Design review: a minibinder for a cyanobacterial DOMON-like protein

The target is a DOMON-like domain-containing protein from Cyanobacteriota.

Target sequence: MSIDFKLIPFGADRPIPDIEIVGKIDRCQNHLSLQYQLLGDLEKIAIPAPSDSPKRQDELWRKTCFEWFVSIPNEPQYWEFNCSPSGDWNVYHFEDYRHKMQTESTLTELPFTIDRDDDRFALSVKLNLDRLKLGDRPLDLAITAVIQNIDETVTYWALTHTGDRPDFHRRDSFILAIDQ

Starting binder sequence: QSLFELFLNLLERLAASLAARLNEDEAPAVQEFFQSYRKIFRRRYEAFQRQQAEKAQEEGGDGEENESEEEAFLRRMMQRFAAQFRLVLLLLQ

Folding the sequences together gives this model.
Amino acid sequence: MSIDFKLIPFGADRPIPDIEIVGKIDRCQNHLSLQYQLLGDLEKIAIPAPSDSPKRQDELWRKTCFEWFVSIPNEPQYWEFNCSPSGDWNVYHFEDYRHKMQTESTLTELPFTIDRDDDRFALSVKLNLDRLKLGDRPLDLAITAVIQNIDETVTYWALTHTGDRPDFHRRDSFILAIDQ
Amino acid sequence: QSLFELFLNLLERLAASLAARLNEDEAPAVQEFFQSYRKIFRRRYEAFQRQQAEKAQEEGGDGEENESEEEAFLRRMMQRFAAQFRLVLLLLQ
């Protein structure tokens, strides 16, 4: 099952860069693959440089960061995945909306690849859902990005925005139904 | 005829109507979306029905509560459909 998507920025009382964020998400049984493509005037975007030794790291969302969220229908728990252009990553588990956030220690790696040109940045990540015991579960997803401009202001991009403020953790924004 | 079956029938009619108005590049994407979403709808409705049957056995069965919860389930699925379909429309622009 494959779905193409486009992210939209949260309501703009600040400058929105002249970019598009599009992608594709695909699930085949227990394998999930997600690609982001960041297109347009990338000179206006602060993109973290590749790290010498990519690692699990907190607070990646303070800079440009690609994020996605996985939940199970009718269950309060969910996971947040952070993929930095630097190669750094993290995965968190939450028992409910922003409650009891813990590092998901059962994942010791989150491999993704980056392909970059002057006007295109692409990030591709694959996940074996069995690593989280989700391989036979229906899933509700959110796909998001934090984009830092070169002036250090930040814009928030998602499939949909459901609140008065940018809040990627709102369960009613997990609108992508992806079953096996 | 249940509310779930009425909703599926409406989705099918909407898909056919839209496909007839779209060009050959756009129509397949819309058809694939409706086909995929219909399968998801059916699977999740069947899971909802199993969950309601288990609840009724434990609580002594109140059909009125089940019908109210079914309406809420279908309303949520229709809202999710509208949100996901908007993603398809954004890509056609």

All structures and changes in binding described here are computed predictions, unconfirmed by measurement.

1. R80Y replaces an arginine on the binder's helix 3 that forms a salt bridge with target D140 and a hydrogen bond to the backbone of target F174. With this swap, the binder is predicted to hold the target more loosely than the starting design, which remains the running best. The mutant cannot be placed reliably on the target, so its contacts are unknown. Tyrosine is bulky and uncharged, and probably a poor partner for the aspartate.

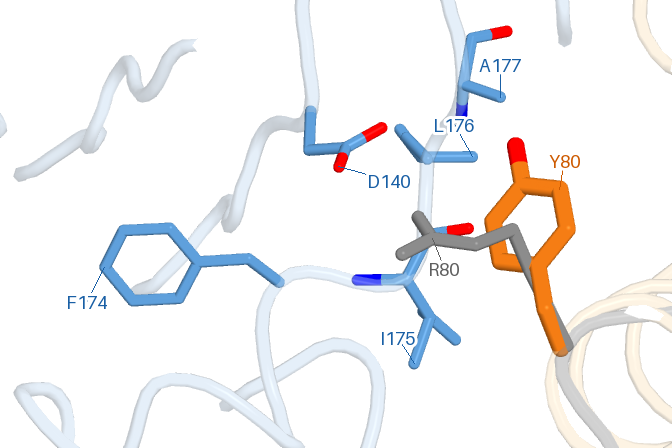
R80Y overlaid on the earlier pose near target D140 and F174, with the old side chain gray, the new one orange and target residues blue. These views use one predicted model apiece and draw its polar contacts as dashes; only those that persist from model to model count as bonds in the text.

2. R44K/R80Y combines the same tyrosine with a swap on helix 2, where binder R44 forms salt bridges with target D140 and D179, hydrogen-bonds to the L139 backbone and rests against A177. The pair is likely a setback for predicted binding. No dependable pose emerges. Lysine keeps the charge without arginine's broad hydrogen-bonding head, but R80Y is unfavorable alone, so the effect of R44K is unclear.

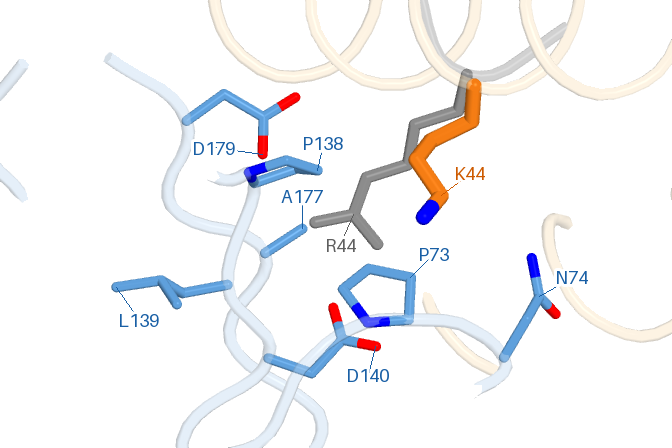
R44K overlaid on the earlier pose, near target L139, D140 and D179.

3. R80E/Q84H changes the binder arginine paired with target D140 and, one turn along helix 3, a glutamine lying against target I175 and L176. This mutant's affinity is estimated to be far lower than that of the running best. Its position on the target is uncertain. Glutamate would put a negative charge beside target D140, making repulsion a plausible cause, though the histidine may contribute.

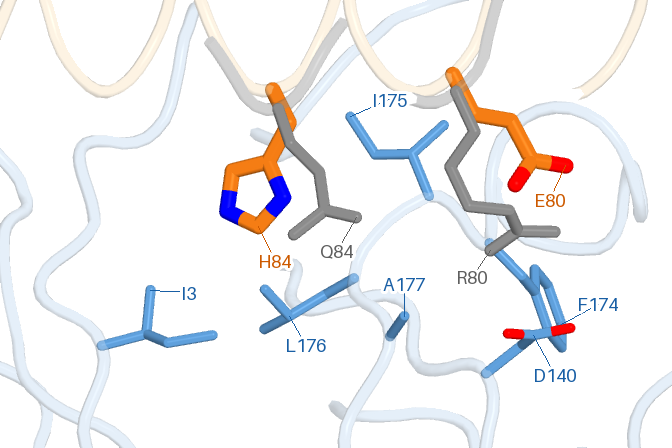
R80E/Q84H with target D140, F174, I175 and L176.

4. Q51R/R80K alters a helix 2 glutamine that has no lasting target contact, along with the arginine that reaches target D140 and F174. The binder is predicted to grip the target more tightly, and both swaps enter the running best. Binder K80 keeps the salt bridge and backbone hydrogen bond while adding contact with target I175 and A177. Binder R51 only grazes target N74. The slimmer lysine may fit this partly nonpolar spot better, but neither swap is tested alone.

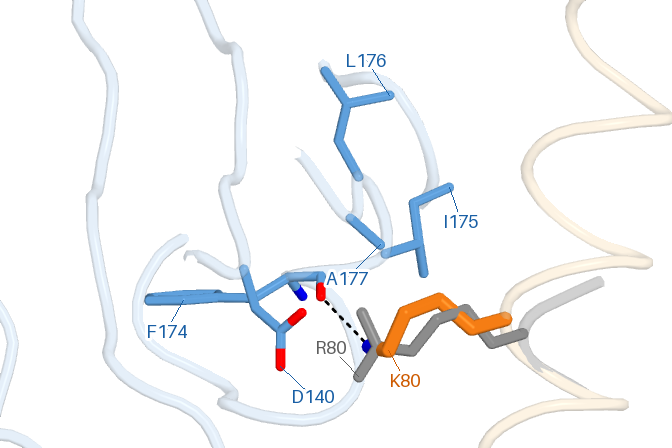
R80K among target D140, F174, I175 and A177.

5. L89H replaces a helix 3 leucine that makes no consistent contact with the target. The prediction marks it as a likely setback. Histidine makes no consistent contact either. Elsewhere, binder F33 meets target I3, while binder Q84 loses a hydrogen bond it makes to the target A177 backbone in the running best. The cost seems indirect, perhaps because a polar ring disturbs the packing of the binder's own helices.

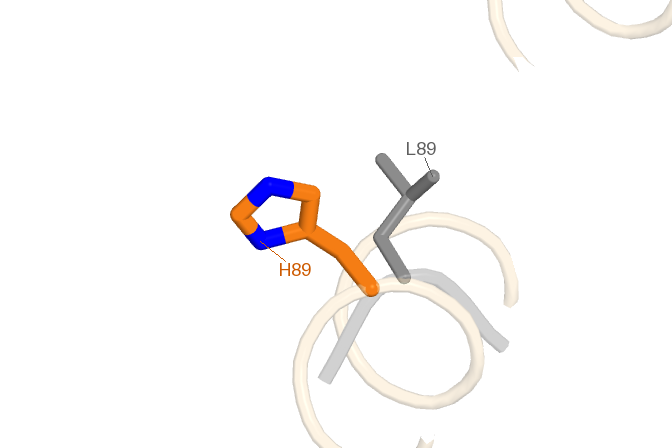
L89H, with no target residue near enough to be drawn.

6. I40V/K80R shortens a helix 2 isoleucine touching target M1, A177 and D179, and restores arginine where the binder's lysine engages target D140, F174, I175 and A177. Affinity is estimated to fall below that of the running best. Neither new side chain reaches target A177, and binder Q84 loses its hydrogen bond there. Binder R80 keeps the salt bridge but lacks the bond to target F174. Thinner contact around target A177 may explain the result, and both swaps could play a part.

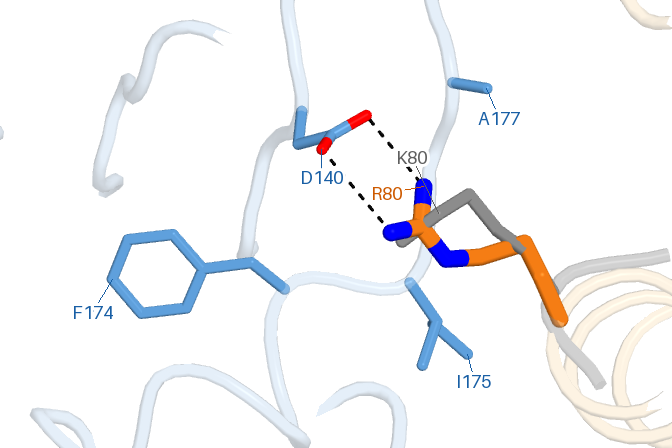
K80R beside target D140, F174, I175 and A177.

7. R44V/L91F removes the binder arginine that bridges target D140 and D179, and enlarges a helix 3 leucine resting on target strand residues D4 and F5. This binder is expected to hold the target far more loosely. The modelling does not settle on a bound arrangement. Valine has neither the charge nor the reach to engage the aspartates, and phenylalanine may also crowd the strand.

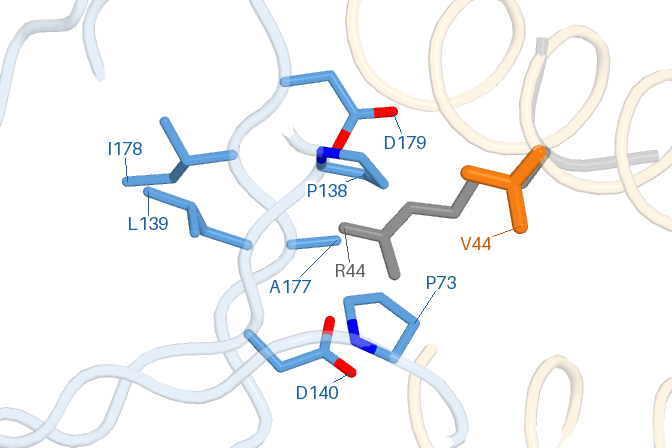
R44V overlaid on the earlier pose, near target L139, D140 and D179.

8. S36N/R44W changes a helix 2 serine that brushes target M1, together with the arginine between target D140 and D179. It is likely a major setback for predicted binding. There is no trustworthy pose to inspect. Tryptophan is large but cannot form salt bridges, which suggests that bulk is no substitute for arginine, although the asparagine's share is unknown.

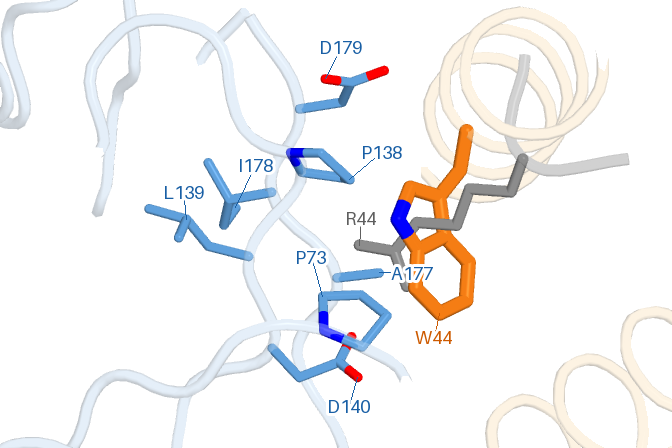
R44W with target P73, L139, D140 and D179.

9. L87M/L91V swaps two leucines toward the end of helix 3, the first touching target L159 and the second target D4 and F5. The mutant's affinity is estimated to be higher than that of the running best, and both swaps are carried forward. Binder M87 retains target L159 and also reaches F5 and L176, while binder V91 keeps the leucine's partners. Flexible methionine may fill this hydrophobic patch more fully, perhaps with room made by the smaller valine. The gain belongs to the pair.

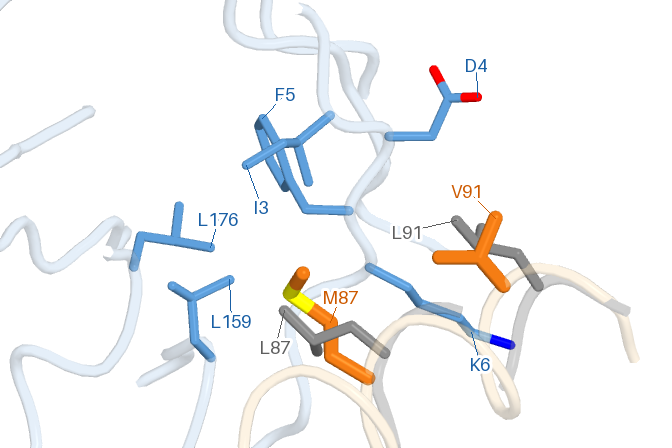
L87M/L91V against target D4, F5, L159 and L176.

10. R43E/R44E reverses two charges on helix 2, where binder R43 lightly contacts target D179 and Q180 and binder R44 pairs with target D140 and D179. Binding is predicted to become far looser. The mutant finds no convincing place on the target. Two glutamates facing this acidic patch would probably turn attraction into repulsion.

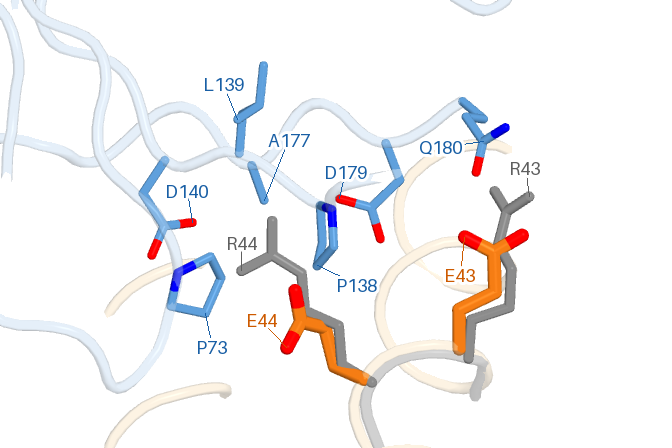
R43E/R44E overlaid on the earlier pose, near target D140, D179 and Q180.

11. K80R/M87F replaces the binder lysine contacting target D140, F174, I175 and A177, and the methionine nestled among target F5, L159 and L176. The modelled outcome is a large setback. Binder R80 keeps only the salt bridge, and binder F87 misses target L176. Binder A83 also loses target I175, and binder V91 loses target F5. Losses spread along helix 3 suggest that the bulkier side chains, singly or together, keep it from seating closely.

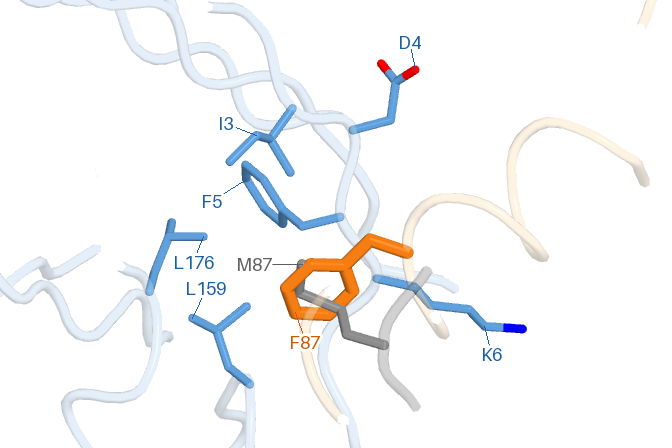
M87F with target F5, L159 and L176.

12. I40N puts a polar amide in place of the binder isoleucine lying against target M1, A177 and D179. Its affinity is estimated to be lower than that of the running best. Binder N40 touches only target D179, and binder Q84 again loses its hydrogen bond to target A177. As with the valine mutant, coverage shrinks, so the site appears to prefer a nonpolar side chain of isoleucine's size.

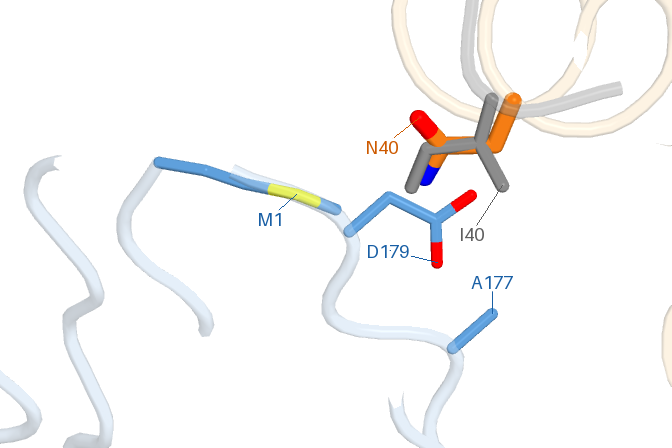
I40N beside target M1, A177 and D179.

13. R51Q/A83T returns glutamine to the binder position that skims target N74, and enlarges a helix 3 alanine sitting on target I175. The binder is predicted to attach more loosely. Binder Q51 still skims the asparagine, while binder T83 keeps target I175 and adds T160. These contacts do not explain the decline, and either swap could be responsible.

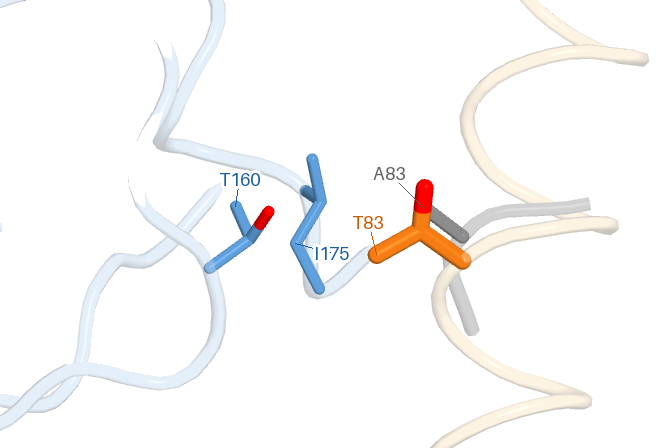
A83T next to target T160 and I175.

14. Q84L replaces the binder glutamine that lies against target I175 and L176 and hydrogen-bonds to the A177 backbone. It is likely a large improvement in predicted binding, and the mutant becomes the running best. Binder L84 itself touches only target I175, but contacts shift around it. On helix 2, binder F33 gains target I3, and binder Y37 meets target M1 and takes over the hydrogen bond to target A177. On helix 3, binder K80 loses its bond to target F174, and binder M87 and L90 ease away from target L159 and K6, respectively. Leucine plausibly costs less to bury than glutamine and lets helix 2 settle closer, outweighing those losses.

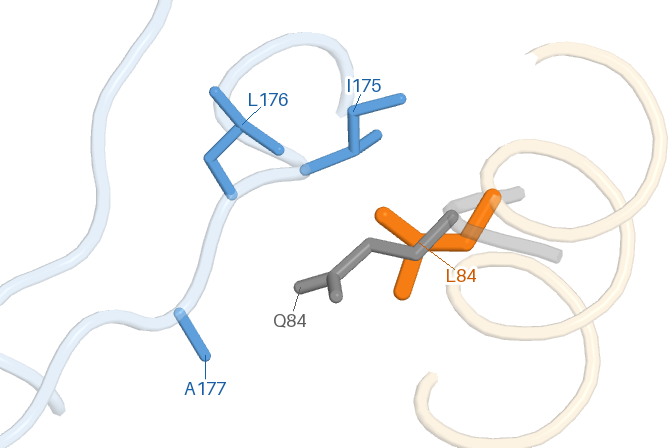
Q84L with target I175, L176 and A177.

15. L84D/L90F changes the binder leucine now resting on target I175, and another helix 3 leucine in glancing contact with target K6 and I8. Affinity is estimated to be far below that of the running best. The bound geometry is too uncertain to read. Burying aspartate against a hydrophobic surface should be costly, in keeping with the gain from leucine there, though phenylalanine may add to the loss.

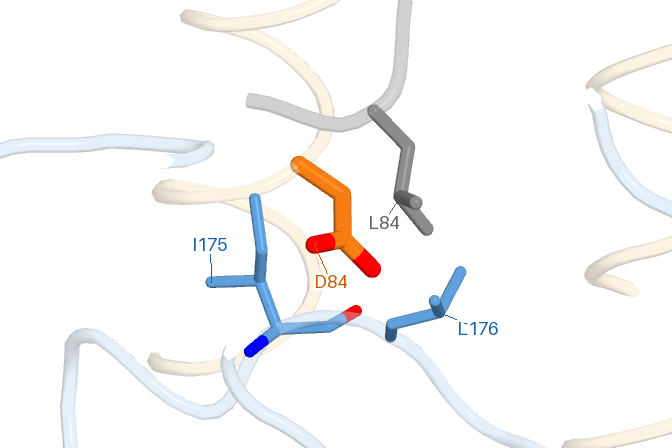
L84D near target I175 and L176.

16. R44H changes only the binder arginine that touches target P73, hydrogen-bonds to the L139 backbone and pairs with D140 and D179. This binder is computed to hold the target far more loosely. No reliable complex is obtained, as with every other replacement at this position. Histidine is shorter and mostly neutral, so it probably cannot sustain that network. As a lone swap, it gives the clearest evidence that binder R44 matters.

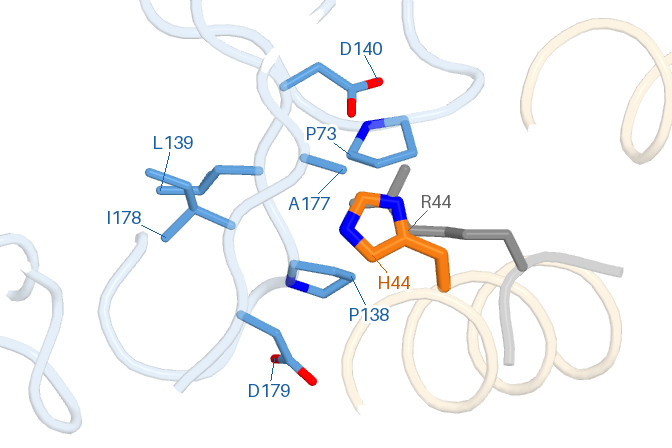
R44H with target P73, L139, D140 and D179.

17. R51H/L90E replaces a binder arginine that now leans on and hydrogen-bonds to target N74, and the leucine at the fringe of target K6 and I8. In predicted binding it is likely a wash, so the running best stays. Binder H51 has no stable contact, while binder E90 lies against target K6 and I8, and binder Y37 gains target I3. Both positions may be tolerant, or a loss at one may offset a gain at the other.

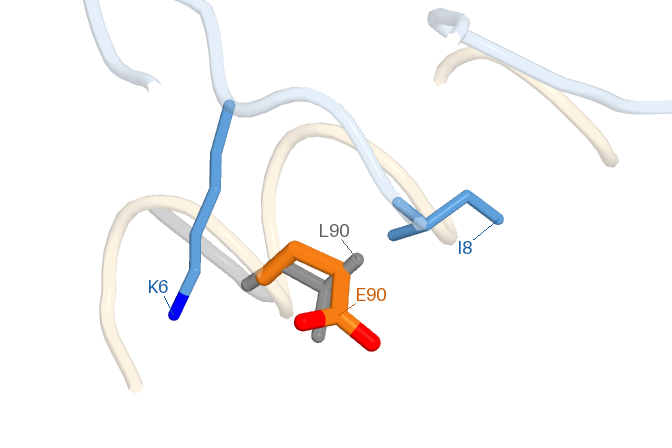
L90E beside target K6 and I8.

The best design overall comes from mutant 14 and carries Q51R/R80K/Q84L/L87M/L91V. It is predicted to bind far better than the starting design, and its interface is modelled with confidence.

Final binder sequence: QSLFELFLNLLERLAASLAARLNEDEAPAVQEFFQSYRKIFRRRYEAFQRRQAEKAQEEGGDGEENESEEEAFLRRMMQKFAALFRMVLLVLQ

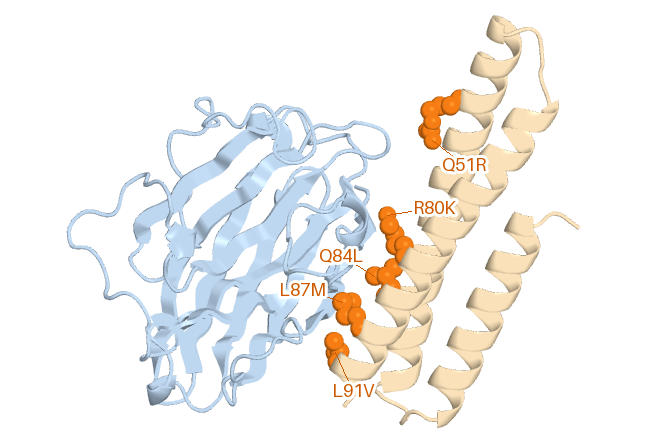
The whole final complex, with the target pale blue, the binder pale orange and side chains that differ from the start as orange spheres.

The predictions favor a binder that brings positive charge to target D140 and D179. Binder position 44 calls for arginine, which reaches both aspartates and the target L139 backbone. In the best design it is flanked by binder R43, paired with target D179, and binder K80, paired with target D140. Lysine looks preferable to arginine at 80, though every comparison includes a second swap.

Beside those charges, the predictions favor nonpolar side chains of moderate size. Binder L84 on target I175 is the best-supported gain. Binder M87 and V91 work as a pair around target F5, binder I40 covers target M1 and A177, and binder A83 sits against target I175. The binder's aromatic F33 and Y37 extend the interface over the target's N-terminal strand, although neither is varied. Binder positions 51 and 90 may leave more freedom.

The changes to avoid, on these predictions, are replacing binder R44, putting tyrosine at 80, and introducing asparagine at 40 or histidine at 89, even though the latter makes no steady contact with the target. Evidence from paired swaps also argues against acidic residues facing the target's aspartates or its I175, and against phenylalanine at binder 87 or 91.